Biochemist: The target is prefoldin subunit 6 from Saccharomycetales: MSDVAAKYQSVQGELEELIIARQKLETQLQENKIVNDEFNDLNEDTPIYKLTGNVMLPIEQFEAKSNVEKRLEFIENEIKRCEENIKTKQDELDKLRGELMKMRGAN

The starting minibinder is: DDDALVFFMSNKDDIFAVVREDDDDDDDDVKLTFFFGDGSRVSMYVPRDDVADVLEEIAEELQ

Predicted starting complex, target first:
């Protein structure tokens, strides 16, 4: 009896940690979307530099915008992986919930 | 080399852009904004004549 209930609590805690991790990634995504919008609004003459090796070198605004878009794609992919893990834990909780219901019904 | 790992995690490979903005009210200073890959940013004001030296020094510190 306590083994199933203990497992349920353990998986529920793991799910809560994944939800927190997903929220952190979502926050990073939104902050990078703000950066993307700001770069789109820059005056064409505003200088942008990129750290290349050991030096800051000027880069074109379109390159800087592309770099932000690549960062957005990376963060979106991390969120997808986190959502897959969340789904797995939710499915496990559903199974454990069913087992707990059977135990209560049998007693 | 825990210091190198922390430096790497914090600054070195996450700066993707530095934006320079002039202050219309103060011809002597410019604003540099450093954008990190997680979407965070740090800004500083530097004298216009010092910008190249500041950028070089910051790039060296991030090694």
């Amino acid at each position: 009896m306590s083994d199933v209930a203990a497992k349920y609590q353990s998986v529920q805690g793991e799910l809560e940690e994944l939800i927190i991790a997903r929220q952190k990634l979502e926050t990073q995504l939104q902050e990078n979307k703000i950066v993307n919008d700001e770069f789109n609004d820059l005056n064409e003459d505003t200088p942008i530099y990129k750290l290349t090796g050991n030096v800051m070198l000027p880069i074109e605004q379109f390159e800087a915008k592309s770099n932000v878009e690549k960062r957005l794609e990376f963060i979106e992919n991390e969120i997808k992986r986190c959502e897959e893990n969340i789904k797995t834990k939710q499915d496990e909780l559903d199974k454990l919930r069913g087992e707990l219901m059977k135990m209560r019904g049998a007693n | 080399d825990d210091d190198a790992l922390v430096f790497f995690m914090s600054n070195k490979d996450d700066i993707f852009a530095v934006v320079r903005e002039d202050d219309d009210d103060d011809d002597d200073d410019v604003k540099l904004t450093f954008f990190f890959g997680d979407g965070s940013r740090v800004s500083m004001y530097v004298p216009r004549d010092d910008v190249a030296d500041v950028l070089e020094e910051i790039a060296e510190e991030l090694q």

Structural biologist: All structures and binding outcomes here are computed; none is measured.

Biochemist: What does G37Y in the binder do to affinity?

Structural biologist: Predicted affinity hardly moves. This loop position keeps its backbone hydrogen bond to target Arg71 but loses the one to Asn32, while binder Phe16 gains target Asn67. Gly37 stays.

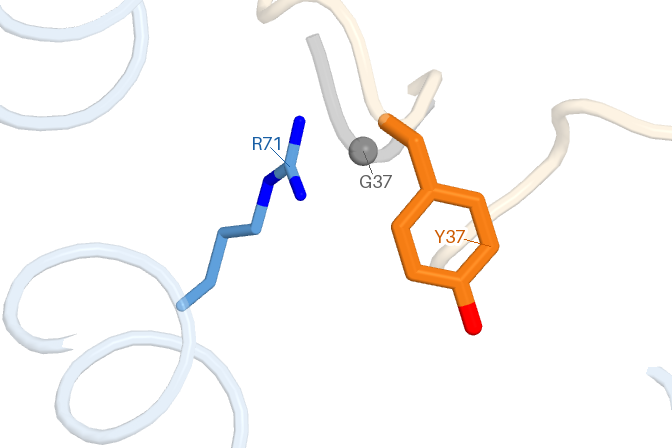
G37Y near target Arg71, with the old side chain gray, the new one orange and target residues blue. Here and below, any dashes link polar atoms that lie close in one sampled model; the text goes by what most predictions agree on, which may be fewer bonds.

Biochemist: How should R20Y rank against the best design so far?

Structural biologist: Below it, by prediction. Arg20, in the binder's first strand, rests against target Pro47 and hydrogen-bonds to it through the backbone. The mutant cannot be placed reliably; perhaps a rigid ring suits that spot poorly.

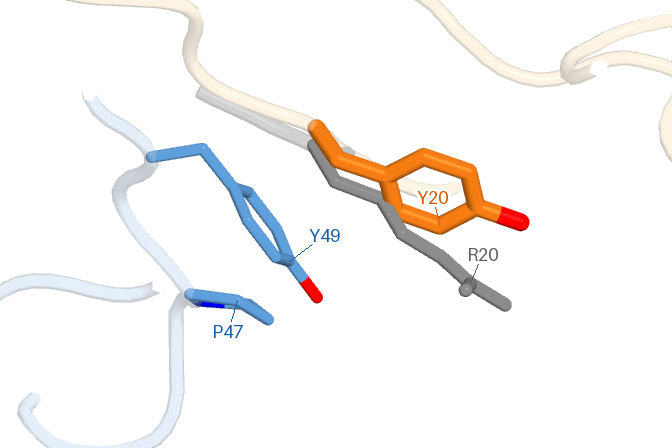
R20Y with target Pro47 and Tyr49.

Biochemist: Would I15Y, F16I, F35L and L55A together compromise the hold?

Structural biologist: Yes, the modelled hold weakens, with no dependable pose. Binder Ile15 only grazes target Leu51, but Phe16 and Phe35 cover target Val35 and Phe39, and helical Leu55 meets target Tyr49 and Met56. Shrinking three hydrophobic contacts at once may cost too much.

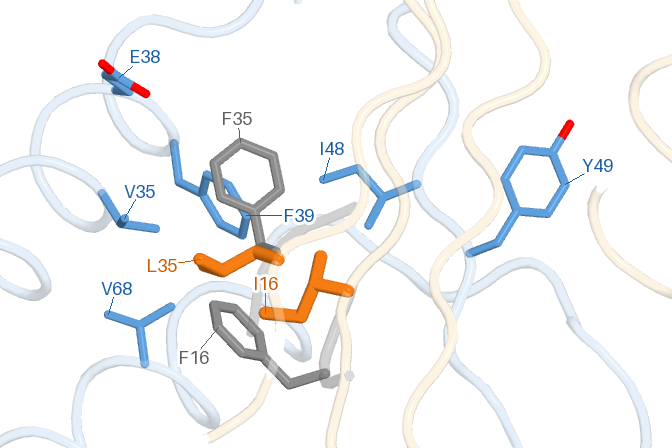
F16I and F35L, overlaid on the earlier pose, near target Val35, Phe39 and Val68.

Biochemist: Will the target be bound less tightly after V19F, R20M, G39S and A59Q?

Structural biologist: Yes, less tightly in the prediction, and the placement is uncertain. Originally, binder Val19 sits against target Phe39 and Leu42, Arg20 against Pro47 and Ala59 against Val55, with Gly39 skimming Val35. No single substitution can be blamed.

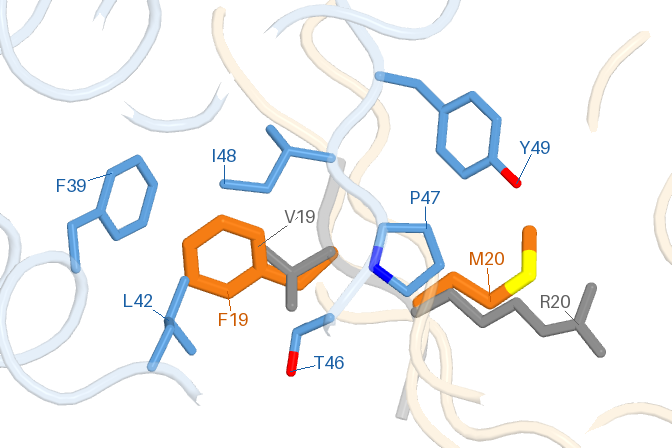
V19F and R20M, overlaid on the earlier pose, near target Phe39, Leu42 and Pro47.

Biochemist: How do V18Y, F35L, R41E and A59Q affect affinity?

Structural biologist: Computed affinity is about the same, though the pose shifts. Binder residue 18 leaves target Tyr49 and Met56 for Glu38, Leu42 and Ile48. Leu35 keeps its hydrophobic partners, Gln59 adds target Met56, and Glu41 replaces a salt bridge to target Glu38 with like charges. A new backbone bond from binder Ile15 to target Leu51 may help compensate. None is kept.

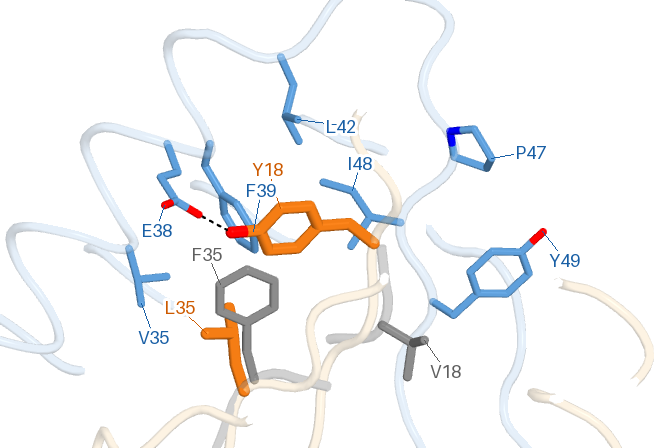
V18Y and F35L with target Val35, Glu38, Phe39 and Leu42.

Biochemist: Where does a mutant with R20F, G39M, I58F and A59L rank?

Structural biologist: Lower, with no convincing predicted pose. Binder Gly39 and Ile58 originally just brush the target, while Arg20 and Ala59 contact its Pro47 and Val55. Added bulk could crowd the interface, but the cause is unresolved.

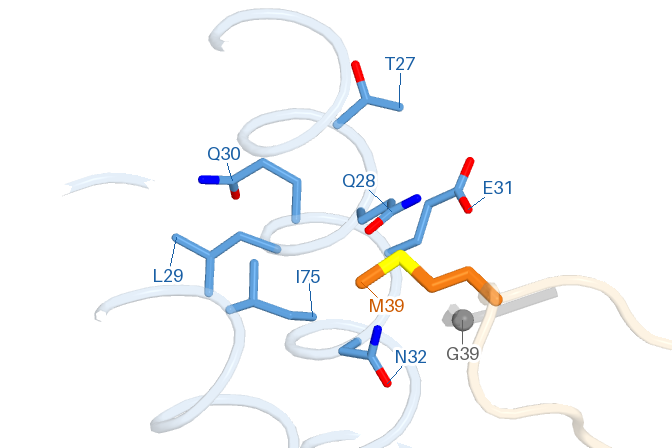
G39M, overlaid on the earlier pose, near target Gln28, Glu31 and Asn32.

Biochemist: Is F16L likely to loosen the grip?

Structural biologist: No, it is predicted to tighten it. Phe16, in the first strand, lies against target Val35, Phe39 and Val68, whereas leucine only grazes Asn32 and Lys50. Those contacts don't explain the gain. This becomes the best design so far.

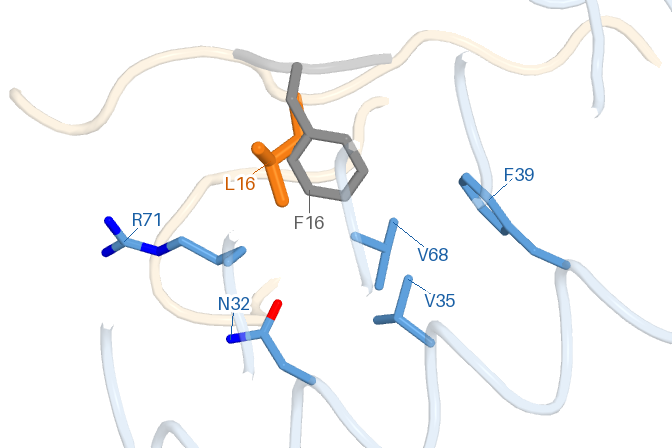
F16L with target Asn32, Val35, Phe39 and Val68.

Biochemist: Is binding any less tight with F35H?

Structural biologist: Yes, it is expected to be weaker, and no pose is trustworthy. Phe35, in the binder's second strand, covers target Val35 and Phe39. A smaller, more polar ring probably suits that greasy patch less well.

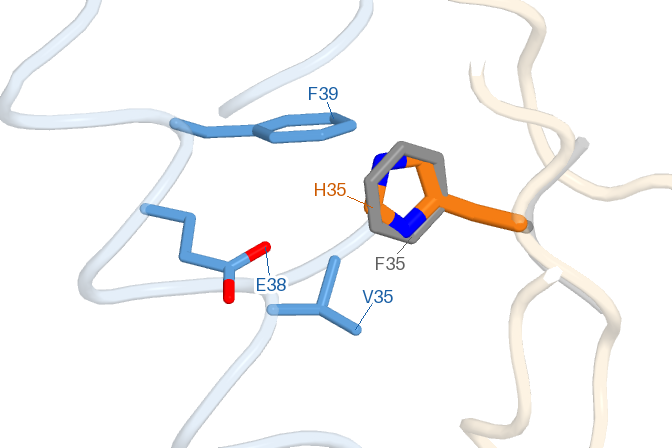
F35H with target Val35, Glu38 and Phe39.

Biochemist: What happens to affinity with V18F?

Structural biologist: It falls sharply in the prediction, with no settled pose. Binder Val18 pairs its backbone with target Tyr49 and nestles against that residue and Met56. A ring may not fit there; the earlier tyrosine is tolerated in a shifted pose, alongside other substitutions.

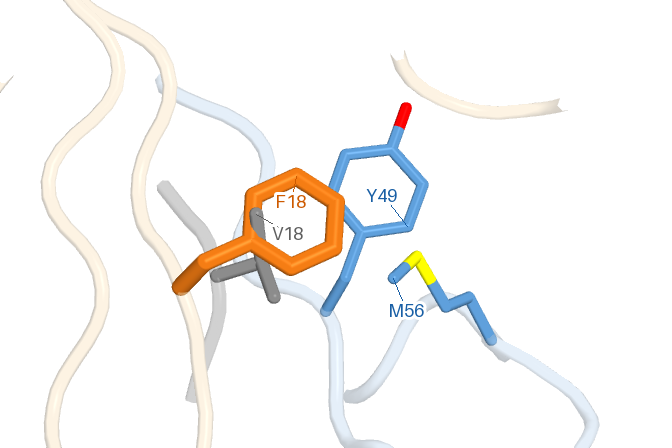
V18F with target Tyr49 and Met56.

Biochemist: How does A17V compare with the best design so far?

Structural biologist: It ranks far above it in predicted binding. Ala17 touches target Phe39, but the pose shifts and Val17 takes over Val18's role, bonding to the target's Tyr49 backbone and contacting Met56. Binder Ile15 pairs with target Leu51, and Asp14 gains bonds to Asn67 and Arg71. The strand apparently slips into a better register, perhaps helped by valine's preference for strands. A17V is carried forward.

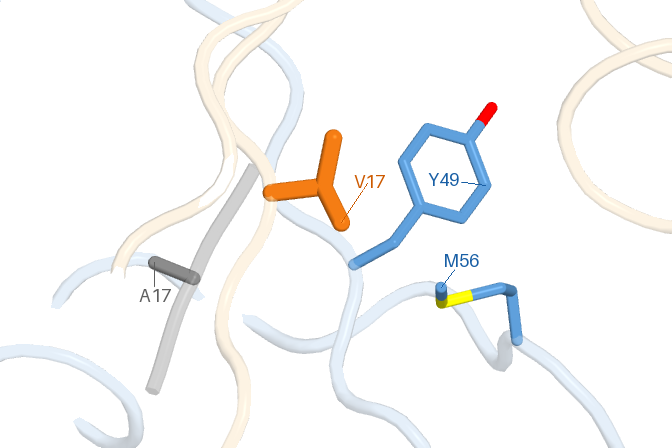
A17V with target Tyr49 and Met56, the old binder overlaid on the new pose.

Biochemist: Would I15V compromise the hold?

Structural biologist: Unlikely; the modelled hold stays about the same. Either residue in this loop contacts target Leu51 and bonds to its backbone, so the extra carbon seems dispensable. Binder Asp3 gains a salt bridge to target Arg81 but also nears the like-charged Glu78. Ile15 stays.

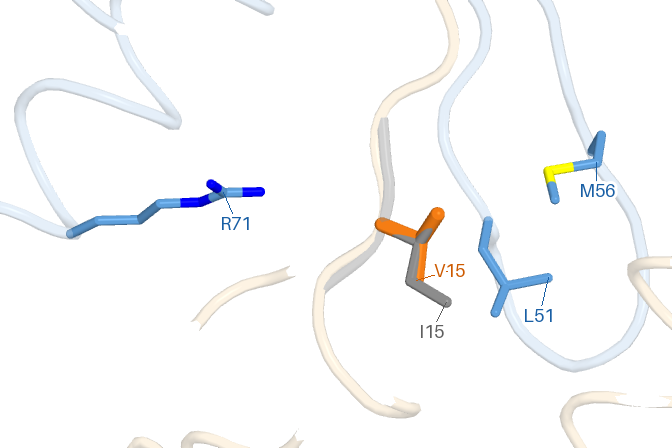
I15V with target Leu51, Met56 and Arg71.

Biochemist: Will F7L, V19Y, R20F and Q63E leave the target less tightly bound?

Structural biologist: Much less tightly, by prediction, and without a reliable pose. Beforehand, binder Val19 pairs with target Pro47, Arg20 forms a salt bridge with Glu38, Phe7 touches Phe74 and Gln63 touches Asn54. Phenylalanine cannot make that salt bridge, though any of the four could contribute.

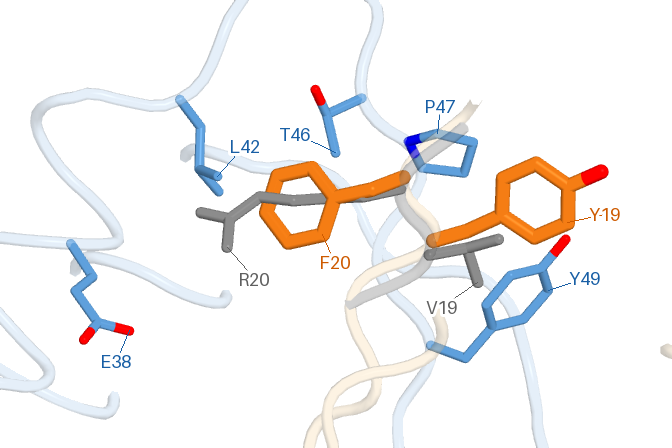
V19Y and R20F with target Glu38, Pro47 and Tyr49.

Biochemist: What does N11D do to affinity?

Structural biologist: Little, in the model. Asn11, in a binder loop, only skims target Phe74, and aspartate finds no lasting partner, suggesting a peripheral position. Binder Phe8 and Met9 gain contacts without clear benefit. Asn11 stays.

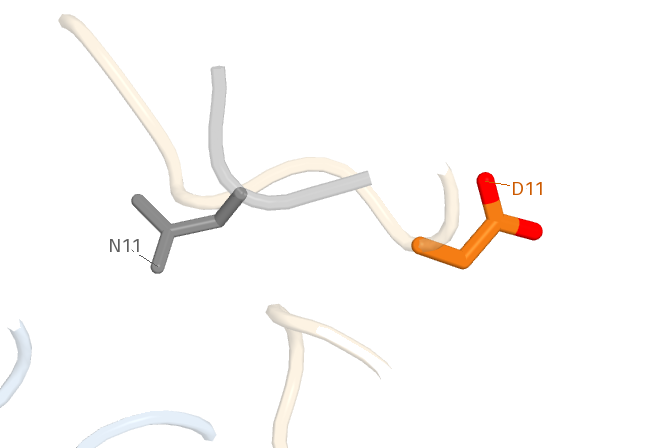
N11D, the old binder overlaid on the new pose, with no target residue close enough to draw.

Biochemist: Where should D14R rank?

Structural biologist: Far below the best design so far in predicted binding, with its placement unclear. From its loop, binder Asp14 forms salt bridges with target Lys50 and Arg71 and a hydrogen bond with Asn67. Reversing the charge presumably turns attraction into repulsion.

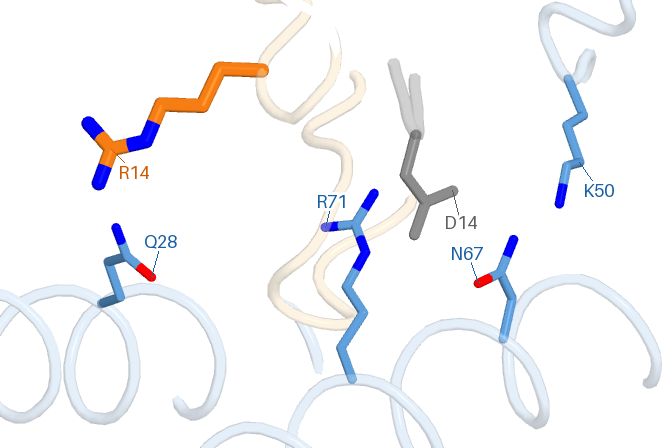
D14R, overlaid on the earlier pose, near target Lys50, Asn67 and Arg71.

Biochemist: Would F8L, D13E, L16V and E60D weaken the grip?

Structural biologist: Yes, severely, the prediction says. Binder Phe8 lies against target Leu25 and Gln28, while leucine scarcely reaches Gln28. Val16 keeps the contacts Leu16 now makes with target Phe39 and Lys50, and binder positions 13 and 60 remain marginal. Hydrogen bonds to target Asn32 and Asn67 also disappear. Losing the ring may matter, but it is not tested alone.

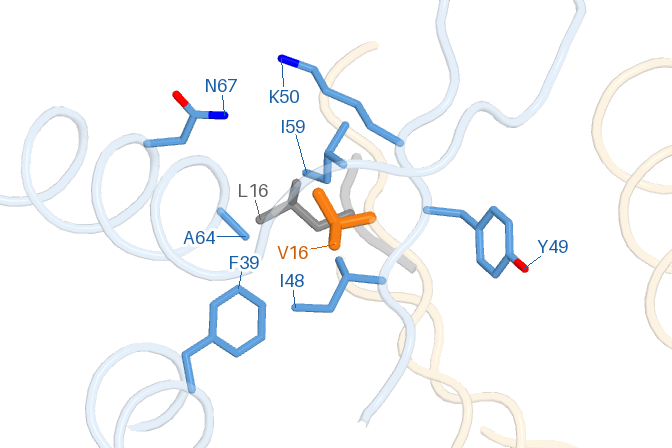
L16V with target Phe39, Lys50 and Ile59.

Biochemist: Is the target held less tightly after F7V, N11D, V17S and Q63Y?

Structural biologist: Yes, predicted binding is far weaker, with no credible pose. Binder Phe7 and Gln63 previously meet target Phe74 and Asn54, and N11D alone is neutral. I suspect the small, polar Ser17 replaces valine poorly against target Met56, though that is not isolated.

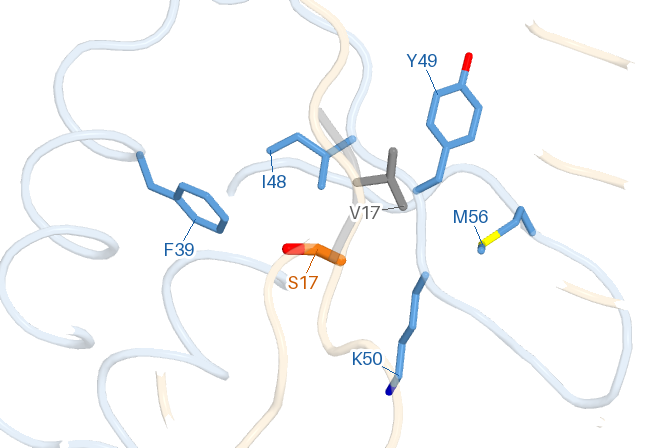
V17S with target Tyr49 and Met56.

Biochemist: How does A59Y affect affinity?

Structural biologist: Computed affinity drops steeply, and the pose becomes uncertain. Ala59 sits where the binder's helix meets target Val55. Flexible glutamine is accommodated in an earlier mutant, so the trouble may be tyrosine's rigid bulk.

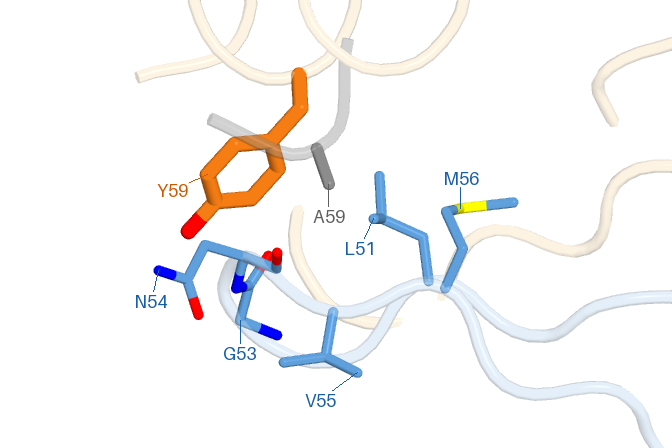
A59Y with target Asn54, Val55 and Met56.

Biochemist: How should V17M be ranked?

Structural biologist: Far lower, by prediction, with no well-defined pose. Binder Val17 contacts target Met56 while pairing with Tyr49. Methionine is hydrophobic too, so the site seems to need valine's compact, branched shape.

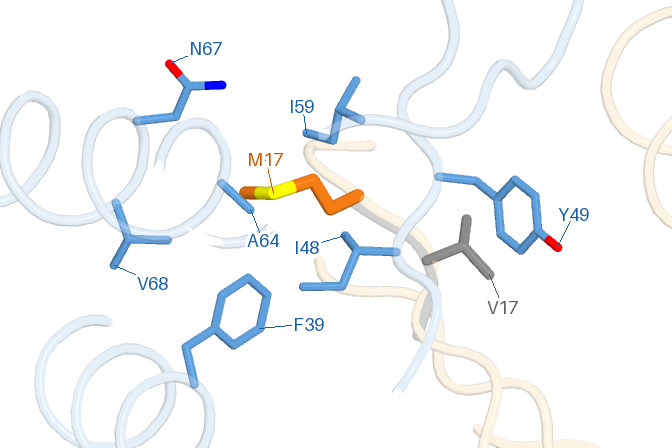
V17M with target Phe39, Ile48 and Tyr49.

Biochemist: Would F7Q, L16M, F35Y and D49E compromise the hold?

Structural biologist: Unlikely; the predicted hold tightens. Binder Met16 keeps target Phe39 and Lys50 and reaches on to Ile59, Ala64 and Asn67. Tyr35 still covers target Val35 and Phe39 and adds a hydrogen bond to Glu38. Residue 7 trades target Phe74 for a backbone bond to Glu78, and binder residue 49 stays unengaged. Binder Val6 and Phe8 gain target Ala21, while Asp14 loses Asn67 and Arg41 its salt bridge to Glu38. The credit cannot be divided, and all four are kept.

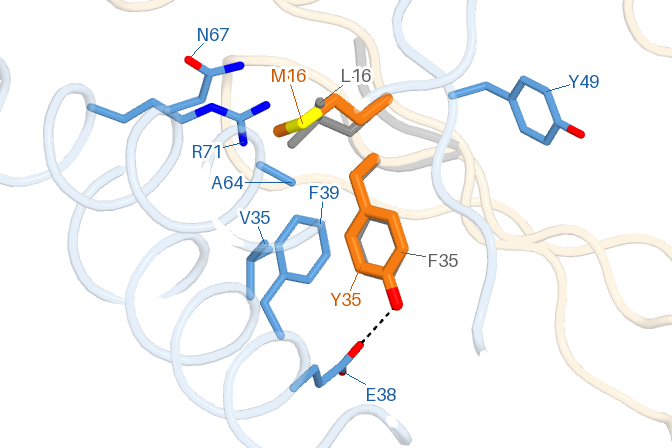
L16M and F35Y with target Val35, Glu38, Phe39 and Ala64.

Biochemist: Which design is best overall?

Structural biologist: That one, with a confidently modelled interface and predicted binding far above the start. It carries F7Q, F16M, A17V, F35Y and D49E: DDDALVQFMSNKDDIMVVVREDDDDDDDDVKLTFYFGDGSRVSMYVPREDVADVLEEIAEELQ

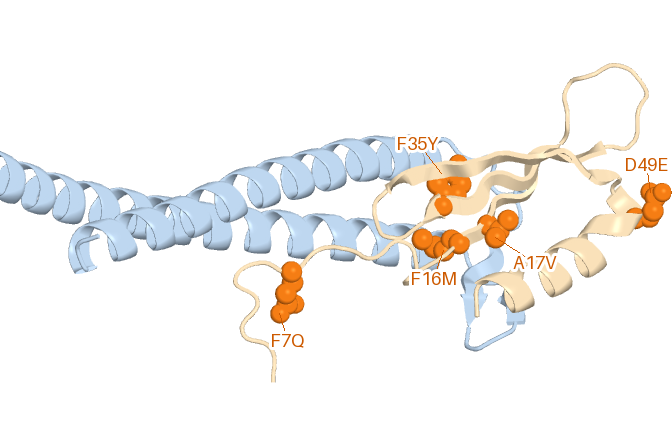
The final complex, target pale blue and binder pale orange, with side chains that differ from the start as orange spheres.

Biochemist: What does this target want from a binder?

Structural biologist: The predictions favor backbone pairing of binder residues 15, 17 and 19 with target Leu51, Tyr49 and Pro47, with compact valine at 17 and an acidic residue at 14 facing target Lys50 and Arg71. Around target Phe39, they favor leucine or methionine at binder position 16, valine at 18 and phenylalanine or tyrosine at 35. Binder Val6, Phe8 and Met9 add hydrophobic contacts along the target's helices, while Leu55, Ala59 and Leu62 cover its strands.

They disfavor a positive charge at binder position 14, methionine at 17, histidine at 35 and tyrosine at 59. In the earlier register, phenylalanine at 18 and tyrosine at 20 also fare poorly.